# Mutating a minibinder against an Azospira STAS domain-containing protein

The target is a STAS domain-containing protein from Azospira, possibly just one domain of it.

Target sequence: MEMKTHSADGVMHLALQGEFTIYDAGIKDELLALCAGPRVEIDLSQVNEIDSVGVQLLLLVLRQAQMQQRSLRLVALHPAVNTMFELYDLHQTFGLDNNGELPS

Starting binder sequence: MDPYLEKLVESYIEALKDPEKAKRLKEAAEKNPAEHERYKMFVEAVASGDPEKLKKAREAMLSFVN

The two are predicted to dock like this:
């Protein structure tokens, strides 16, 4: 799995690509550090597979943001991620509609 | 413990109680041997109702992130 980052206007933009699974558990500290800013947007449109470890890492990022009263948004979900969010009932937890879209 | 991770465990357990969701969850888990092993632990824990098996399944699921 690859991570691409850039900052613009005080927003950290993180794009993940590939499979986000148990084999990525070692990225926890780096992921949390990259997402520690006041406004973070994560693009998951290129994540073609996710397992419970990938979901747990996203939940830890969300927990960190909420504890610090900071903003986290998931701006796009690959269909494979959306399916797993449906199975785990996570759309509302991340502020998404039933199609995995931000209600803007 | 993290309330979102507790919610994840509860959602997994509830999905296993729904035959259609359980089938989809099994299919997803079969792509990854470690995930498949945790799936089997949860299936047995839910079927048995044994609190110790549920505790072990939960610990196995959460061991990689906290």
């Amino acid at each position: 799995m690859e991570m691409k980052t850039h900052s613009a206007d005080g927003v950290m933009h993180l794009a993940l690509q590939g499979e986000f699974t148990i084999y990525d558990a070692g990225i926890k500290d780096e992921l949390l550090a990259l997402c520690a800013g006041p406004r973070v947007e994560i693009d998951l449109s290129q994540v073609n597979e996710i397992d419970s470890v990938g979901v747990q890492l996203l939940l830890l990022v969300l927990r960190q943001a909420q504890m610090q009263q900071r903003s986290l948004r998931l701006v796009a979900l690959h269909p494979a991620v959306n399916t797993m969010f449906e199975l785990y009932d996570l759309h509302q937890t991340f502020g998404l509609d039933n199609n995995g879209e931000l209600p803007s | 413990m993290d309330p979102y991770l507790e919610k994840l465990v509860e959602s997994y357990i509830e999905a296993l109680k729904d035959p259609e969701k359980a089938k989809r969850l099994k299919e997803a888990a079969e792509k990854n041997p470690a995930e498949h092993e945790r799936y089997k632990m949860f299936v047995e824990a839910v079927a048995s109702g044994d609190p110790e098996k549920l505790k072990k399944a939960r610990e196995a699921m959460l061991s990689f992130v906290n």

Every structure and effect described here is a computed prediction, and binding has not been measured.

## L8->I

L8->I is predicted to be neutral, so the starting design remains the reference, the best design so far. In the binder's first helix, leucine packs against target V55, Q56, L59 and Y88, and isoleucine reaches the same residues. This largely hydrophobic site seems to accept either branching pattern.

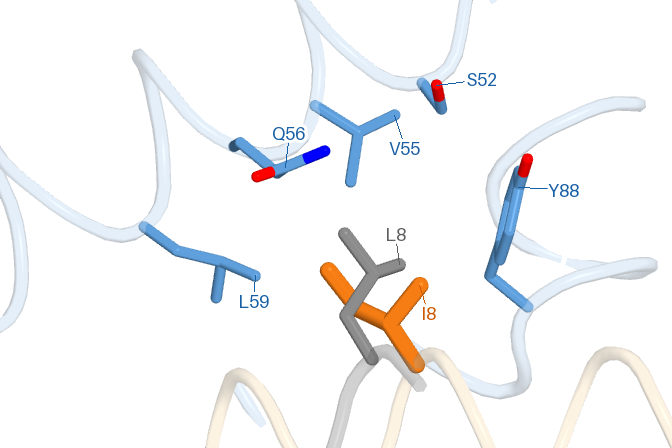
L8->I beside target V55, Q56, L59 and Y88, with the old side chain gray, the new one orange and target residues blue. Throughout, dashed lines are the polar contacts of just the one model drawn; the text goes by what most predictions agree on, which may be fewer bonds.

## A28->E and A34->I

With A28->E and A34->I, computed binding goes up, and this variant becomes the reference. In binder helix 2, glutamate lies against target M84 as alanine did. In helix 3, alanine only grazed target I22, whereas isoleucine packs against it. That extra hydrophobic contact could explain the gain, although neither mutation is tested alone. The gain comes even as binder N32 loses its hydrogen bond to target D51.

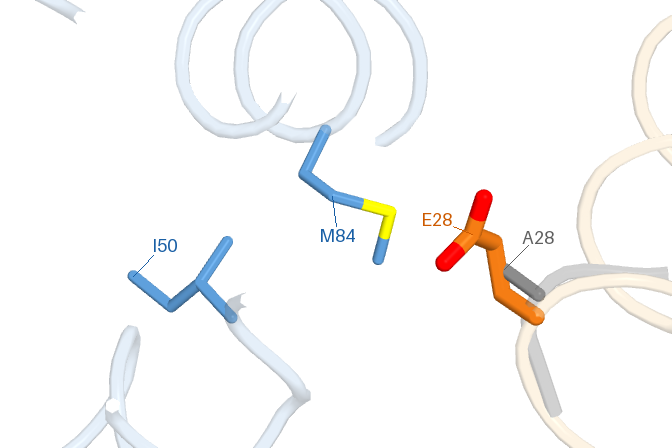
A28->E with target I50 and M84.

## E28->Y and E35->V

Together, E28->Y and E35->V are predicted to diminish binding sharply, and both are dropped. Tyrosine keeps the contact with target M84. Binder E35, in helix 3, sat against target D51 and hydrogen-bonded to S52, while valine touches only I22. Binder R38 also loses a hydrogen bond to target S52, and binder L8 leaves target V55. Removing the like charge beside D51 does not suffice here, but either mutation could be responsible for the loss.

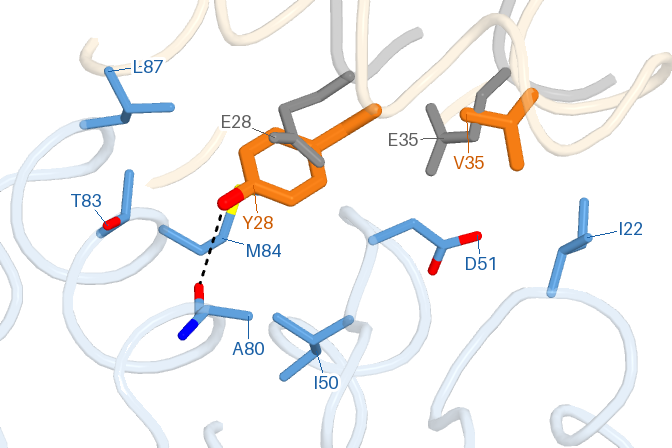
E28->Y and E35->V among target residues including I22, D51 and M84.

## L8->E and M61->K

The variant carrying L8->E and M61->K is a poorer predicted binder, so the reference stands. Glutamate keeps leucine's neighbors and adds hydrogen bonds to target Q56 and Y88, but it brings a charge next to V55 and L59, which may cost more than those bonds return. In binder helix 4, position 61 trades its backbone hydrogen bond to target Q56 for a bond to S52. Contacts along helix 1 shift too, so the cause is hard to assign.

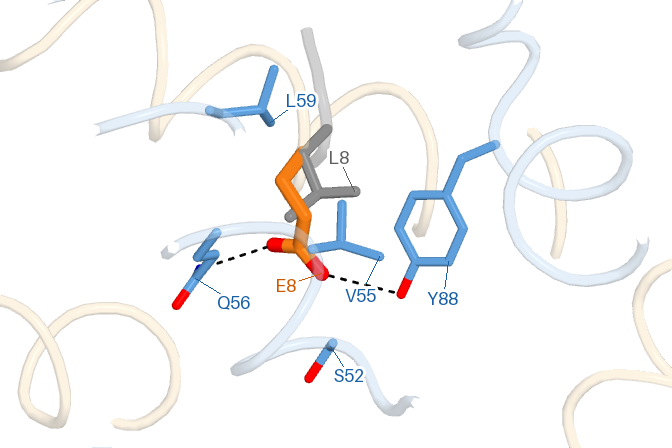
L8->E with target S52, V55, Q56, L59 and Y88.

## Y12->L and L62->I

Predicted binding is reduced by Y12->L with L62->I, and neither is kept. Leucine at 12, in helix 1, still meets target Y88, though without an aromatic ring. Position 62, in helix 4, only brushes target Q56 before and after. Farther along helix 1, binder Y4, L5 and K7 lose their respective contacts with target T93, L59 and the D89 backbone, suggesting that the helix sits less snugly.

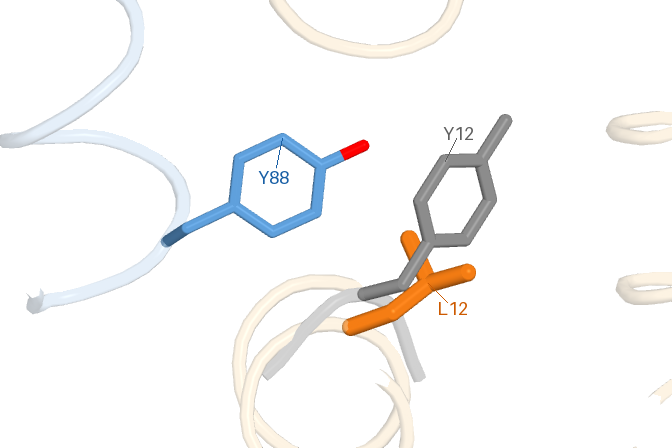
Y12->L next to target Y88.

## E35->R

E35->R is predicted to be strongly deleterious and is discarded. On paper it looks attractive: glutamate carries the same charge as nearby target D51, and arginine forms salt bridges with both D51 and E49. The hydrogen bond to target S52 disappears, however. A long, flexible, charged side chain may fit poorly here, although the contacts do not account for so large a drop.

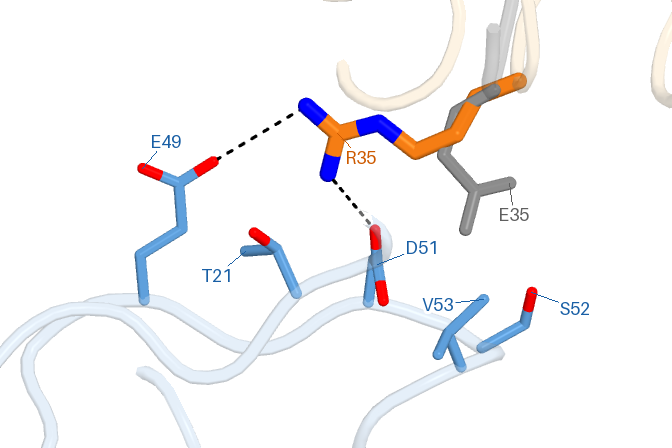
E35->R near target E49, D51, S52 and V53.

## Y12->F

Computed binding goes down with Y12->F, so tyrosine stays. Phenylalanine still packs against target Y88, and the only contact lost is elsewhere, between binder F64 and target V53. Since this mutation comes alone, the hydroxyl appears to matter, but no hydrogen bond to the target explains why.

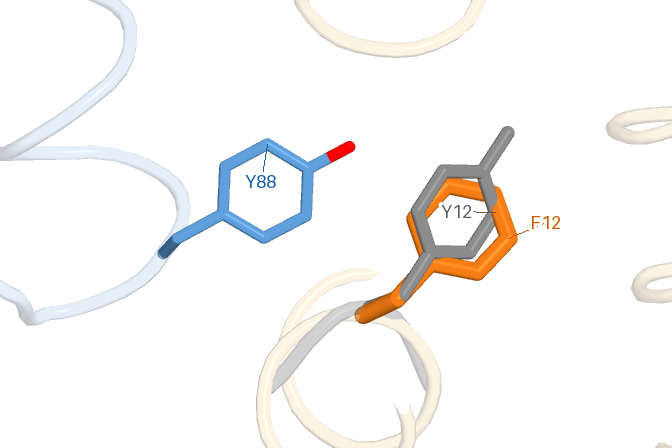
Y12->F beside target Y88.

## M61->H and L62->I

M61->H combined with L62->I is predicted to diminish binding, leaving the reference as it is. Histidine preserves the backbone hydrogen bond to target Q56, and isoleucine, like leucine, hardly reaches that residue. The contacts therefore offer no explanation. Both variants containing L62->I lose ground, but each also carries another mutation.

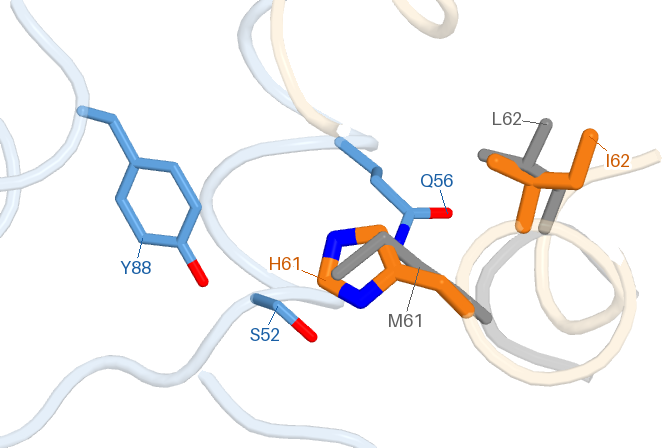
M61->H and L62->I with target S52, Q56 and Y88.

## L5->F and E28->D

Predicted binding is essentially unchanged by L5->F and E28->D, and they are not carried forward. In helix 1, phenylalanine keeps leucine's contacts with target Q56 and L59 and extends to L60. The shorter aspartate at 28 still rests on target M84. Both substitutions seem tolerated, unless a gain from one hides a loss from the other.

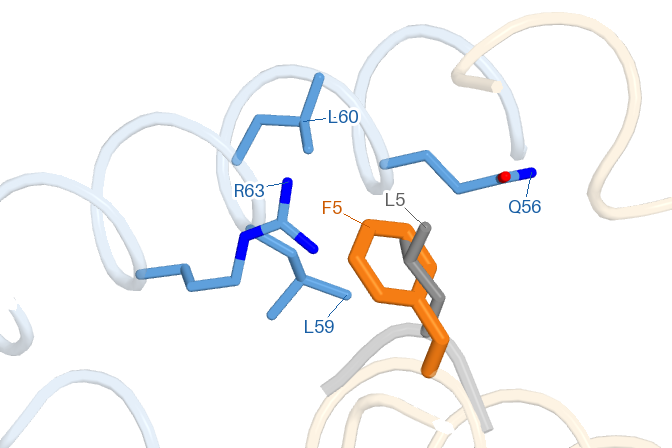
L5->F against target Q56, L59, L60 and R63.

## D2->G and L62->A

The pair D2->G and L62->A is predicted to be deleterious and is set aside. Binder D2, in the N-terminal loop, packed against target R63 and formed a salt bridge with it. Glycine makes no stable contact, and neither does alanine at 62. Binder M1 settles onto target L59 and L60, while binder L5 loses target Q56 and L59, and binder L8 loses target V55. Glycine's flexibility may unsettle the start of helix 1, though the smaller residue at 62 could also contribute.

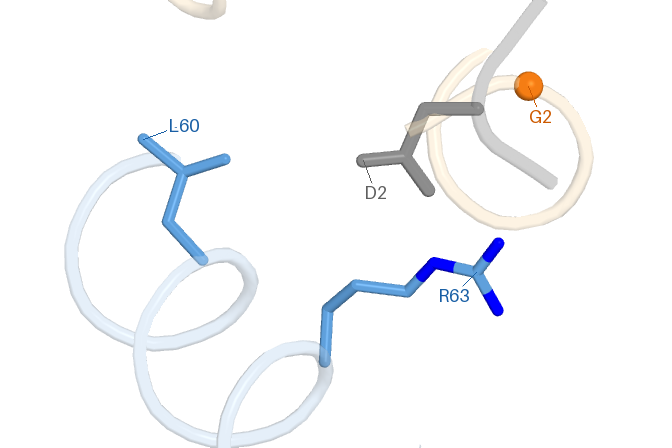
D2->G near target L60 and R63.

## E35->H

E35->H is predicted to boost binding and gives a new reference. Histidine replaces the like-charge encounter with target D51 by a hydrogen bond, and its ring packs against both D51 and I22. Binder R24 and N32 gain hydrogen bonds to the target T83 backbone and Y23, respectively, although the bonds from binder positions 35 and 38 to target S52 are lost. Given how arginine fared, the site seems to prefer a ring that combines hydrogen bonding with packing to a simple opposite charge.

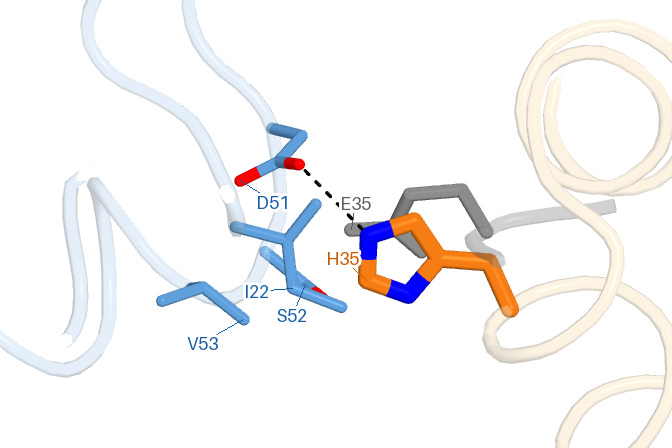
E35->H with target I22, D51, S52 and V53.

## S48->T

S48->T leaves computed binding about where it was, and serine is retained. Neither side chain at this helix 3 position makes a lasting contact with the target, so an added methyl group has little to act on.

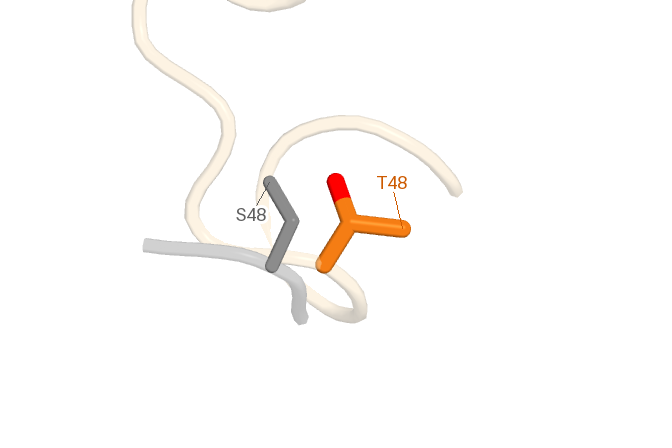
S48->T, with no target residue near enough to be shown.

## D2->S

Predicted binding is improved by D2->S, which joins the reference. Serine gives up the salt bridge to target R63 but still packs against it. Binder P3 now touches R63 too, and binder Y4 regains contact with target T93, while binder L5 moves off target L60. The salt bridge is thus dispensable in the model. Serine often caps the start of a helix and may seat this one more favorably, while retaining the side-chain contact that glycine lacked.

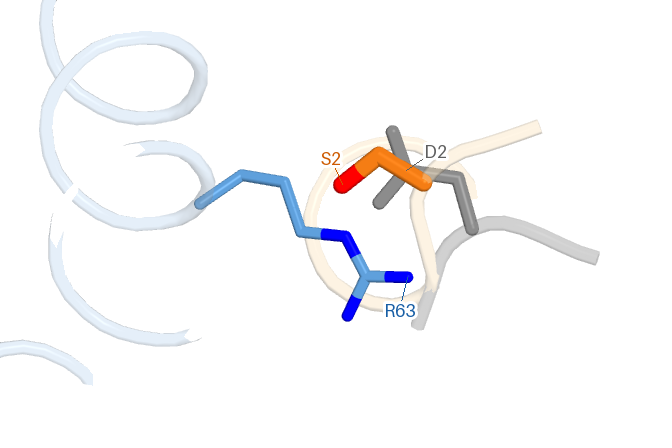
D2->S beside target R63.

## H35->W and M61->L

H35->W with M61->L yields a better predicted binder, and both are carried forward. Tryptophan keeps the hydrogen bond to target D51 and the packing on I22 and D51, and its larger ring also covers S52 and V53. Leucine at 61 maintains the backbone hydrogen bond to target Q56. The broader aromatic contact is the more visible explanation, but the two contributions cannot be separated.

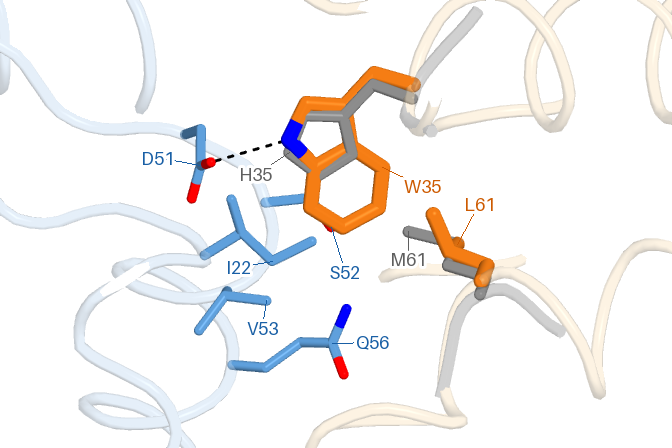
H35->W and M61->L with target I22, D51, S52, V53 and Q56.

## L25->I and V65->E

Computed binding goes down steeply with L25->I and V65->E, so the reference is kept. The binder adopts a different pose. Binder L25, in helix 2, lay against target L87 and Y88, whereas isoleucine only skims Y23. Binder V65, in the C-terminal loop, packed against target Q56, L57 and L60, with its backbone hydrogen-bonded to target K28, and glutamate holds none of these contacts. A charge probably suits that leucine-rich patch badly, though the altered branching at 25 may share the blame.

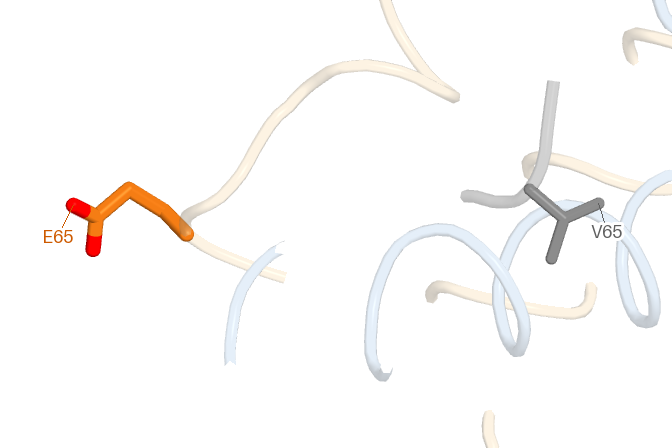
V65->E, with the old binder superimposed on the new pose and no target residue within drawing range.

## Y4->F and L5->T

Y4->F and L5->T together are predicted to diminish binding severely, and neither is adopted. In the reference, binder Y4 spans target L59, L62, R63, Q66 and T93, with binder L5 alongside on target Q56 and L59. The variant cannot be placed on the target with confidence, so its contacts cannot be read. Threonine is smaller, more polar and less helix-friendly than leucine, which may weaken this anchor, but the missing tyrosine hydroxyl could matter as well.

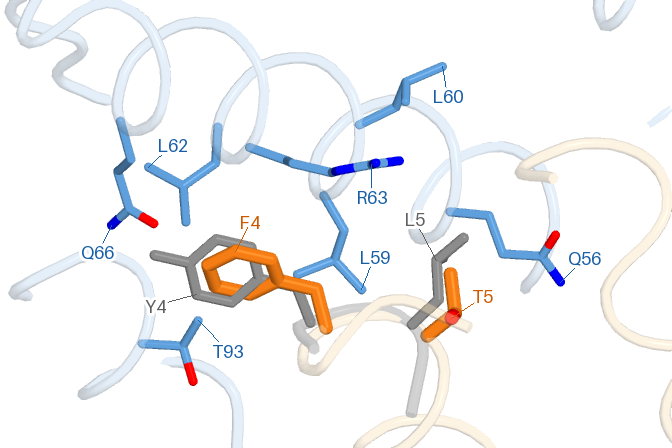
Y4->F and L5->T with target residues including Q56, L59, R63, Q66 and T93.

## E28->N and I34->T

The variant with E28->N and I34->T is a much poorer predicted binder and is not retained. The binder docks differently, with position 28 moving from target M84 to I22. Position 34, which packed on I22 as isoleucine, has no consistent contact as threonine. This fits a need for hydrophobic bulk at 34, although asparagine at 28 may also play a part.

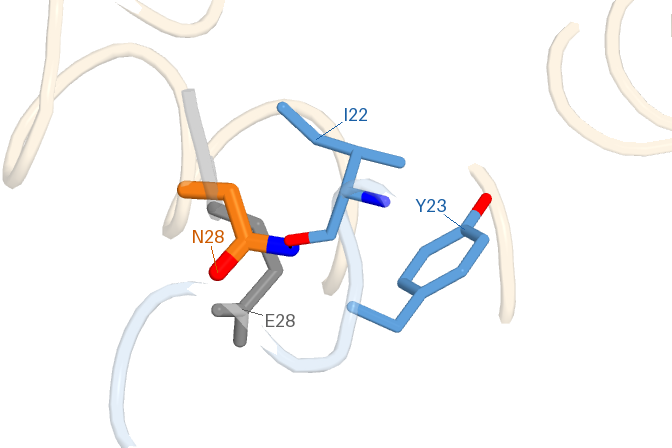
E28->N near target I22 and Y23, with the old binder superimposed on the new pose.

## F64->Y

Predicted binding is greatly reduced by F64->Y, so phenylalanine stays. Both rings pack against target I22 and V53 from the binder's C-terminal loop, and the only contact lost is between binder L8 and target V55. The added hydroxyl gains no hydrogen bond to the target and may be costly to bury in such nonpolar surroundings, though the contacts alone do not explain the size of the effect.

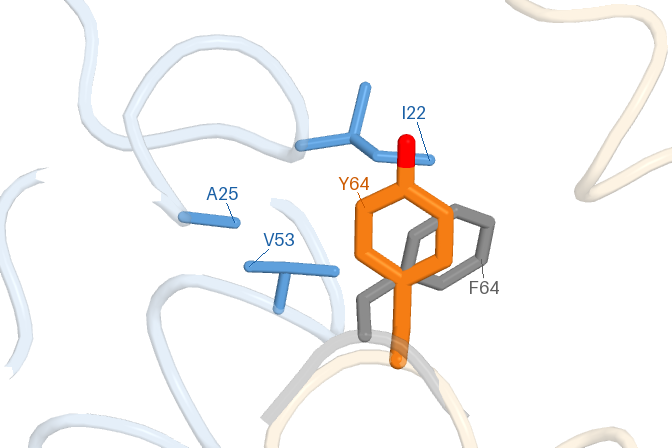
F64->Y against target I22, A25 and V53.

## The final design

The best design overall is the reference established by H35->W and M61->L. Relative to the start it carries D2->S, A28->E, A34->I, E35->W and M61->L. It is a far better predicted binder, with a confidently modelled interface.

Final binder sequence: MSPYLEKLVESYIEALKDPEKAKRLKEEAEKNPIWHERYKMFVEAVASGDPEKLKKAREALLSFVN

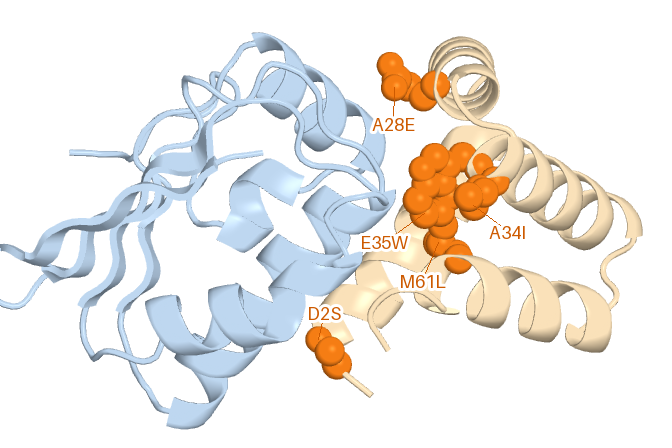
The final complex, with the target pale blue, the binder pale orange and side chains that differ from the start as orange spheres.

## What this target wants from a binder

The predictions favor broad hydrophobic coverage of the target's helices. Binder Y4, L5 and L8 cover the surface around target V55, Q56, L59 and R63. Binder S11, Y12 and L25 meet target Y88, with L25 also on L87, and binder V65 covers target L57 and L60. Isoleucine is tolerated at 8, phenylalanine appears acceptable at 5, and tyrosine is preferred to phenylalanine at 12. Variants that put glutamate at 8 or 65, or threonine at 5 or 34, all lose predicted binding, though each includes a second mutation.

Around target I22, D51 and V53, the predictions favor isoleucine at binder position 34, phenylalanine at 64, and a ring at 35 that can hydrogen-bond to D51: histidine or, as in the final design, tryptophan. Arginine at 35 and tyrosine at 64 are the clearest things to avoid.

Elsewhere, the favored binder has serine at 2, an acidic residue at 28 against target M84, and leucines at 61 and 62 beside target Q56, with only the serine tested alone. Extra salt bridges and hydrogen bonds are unreliable guides on this surface, where the predicted gains tend to accompany added packing.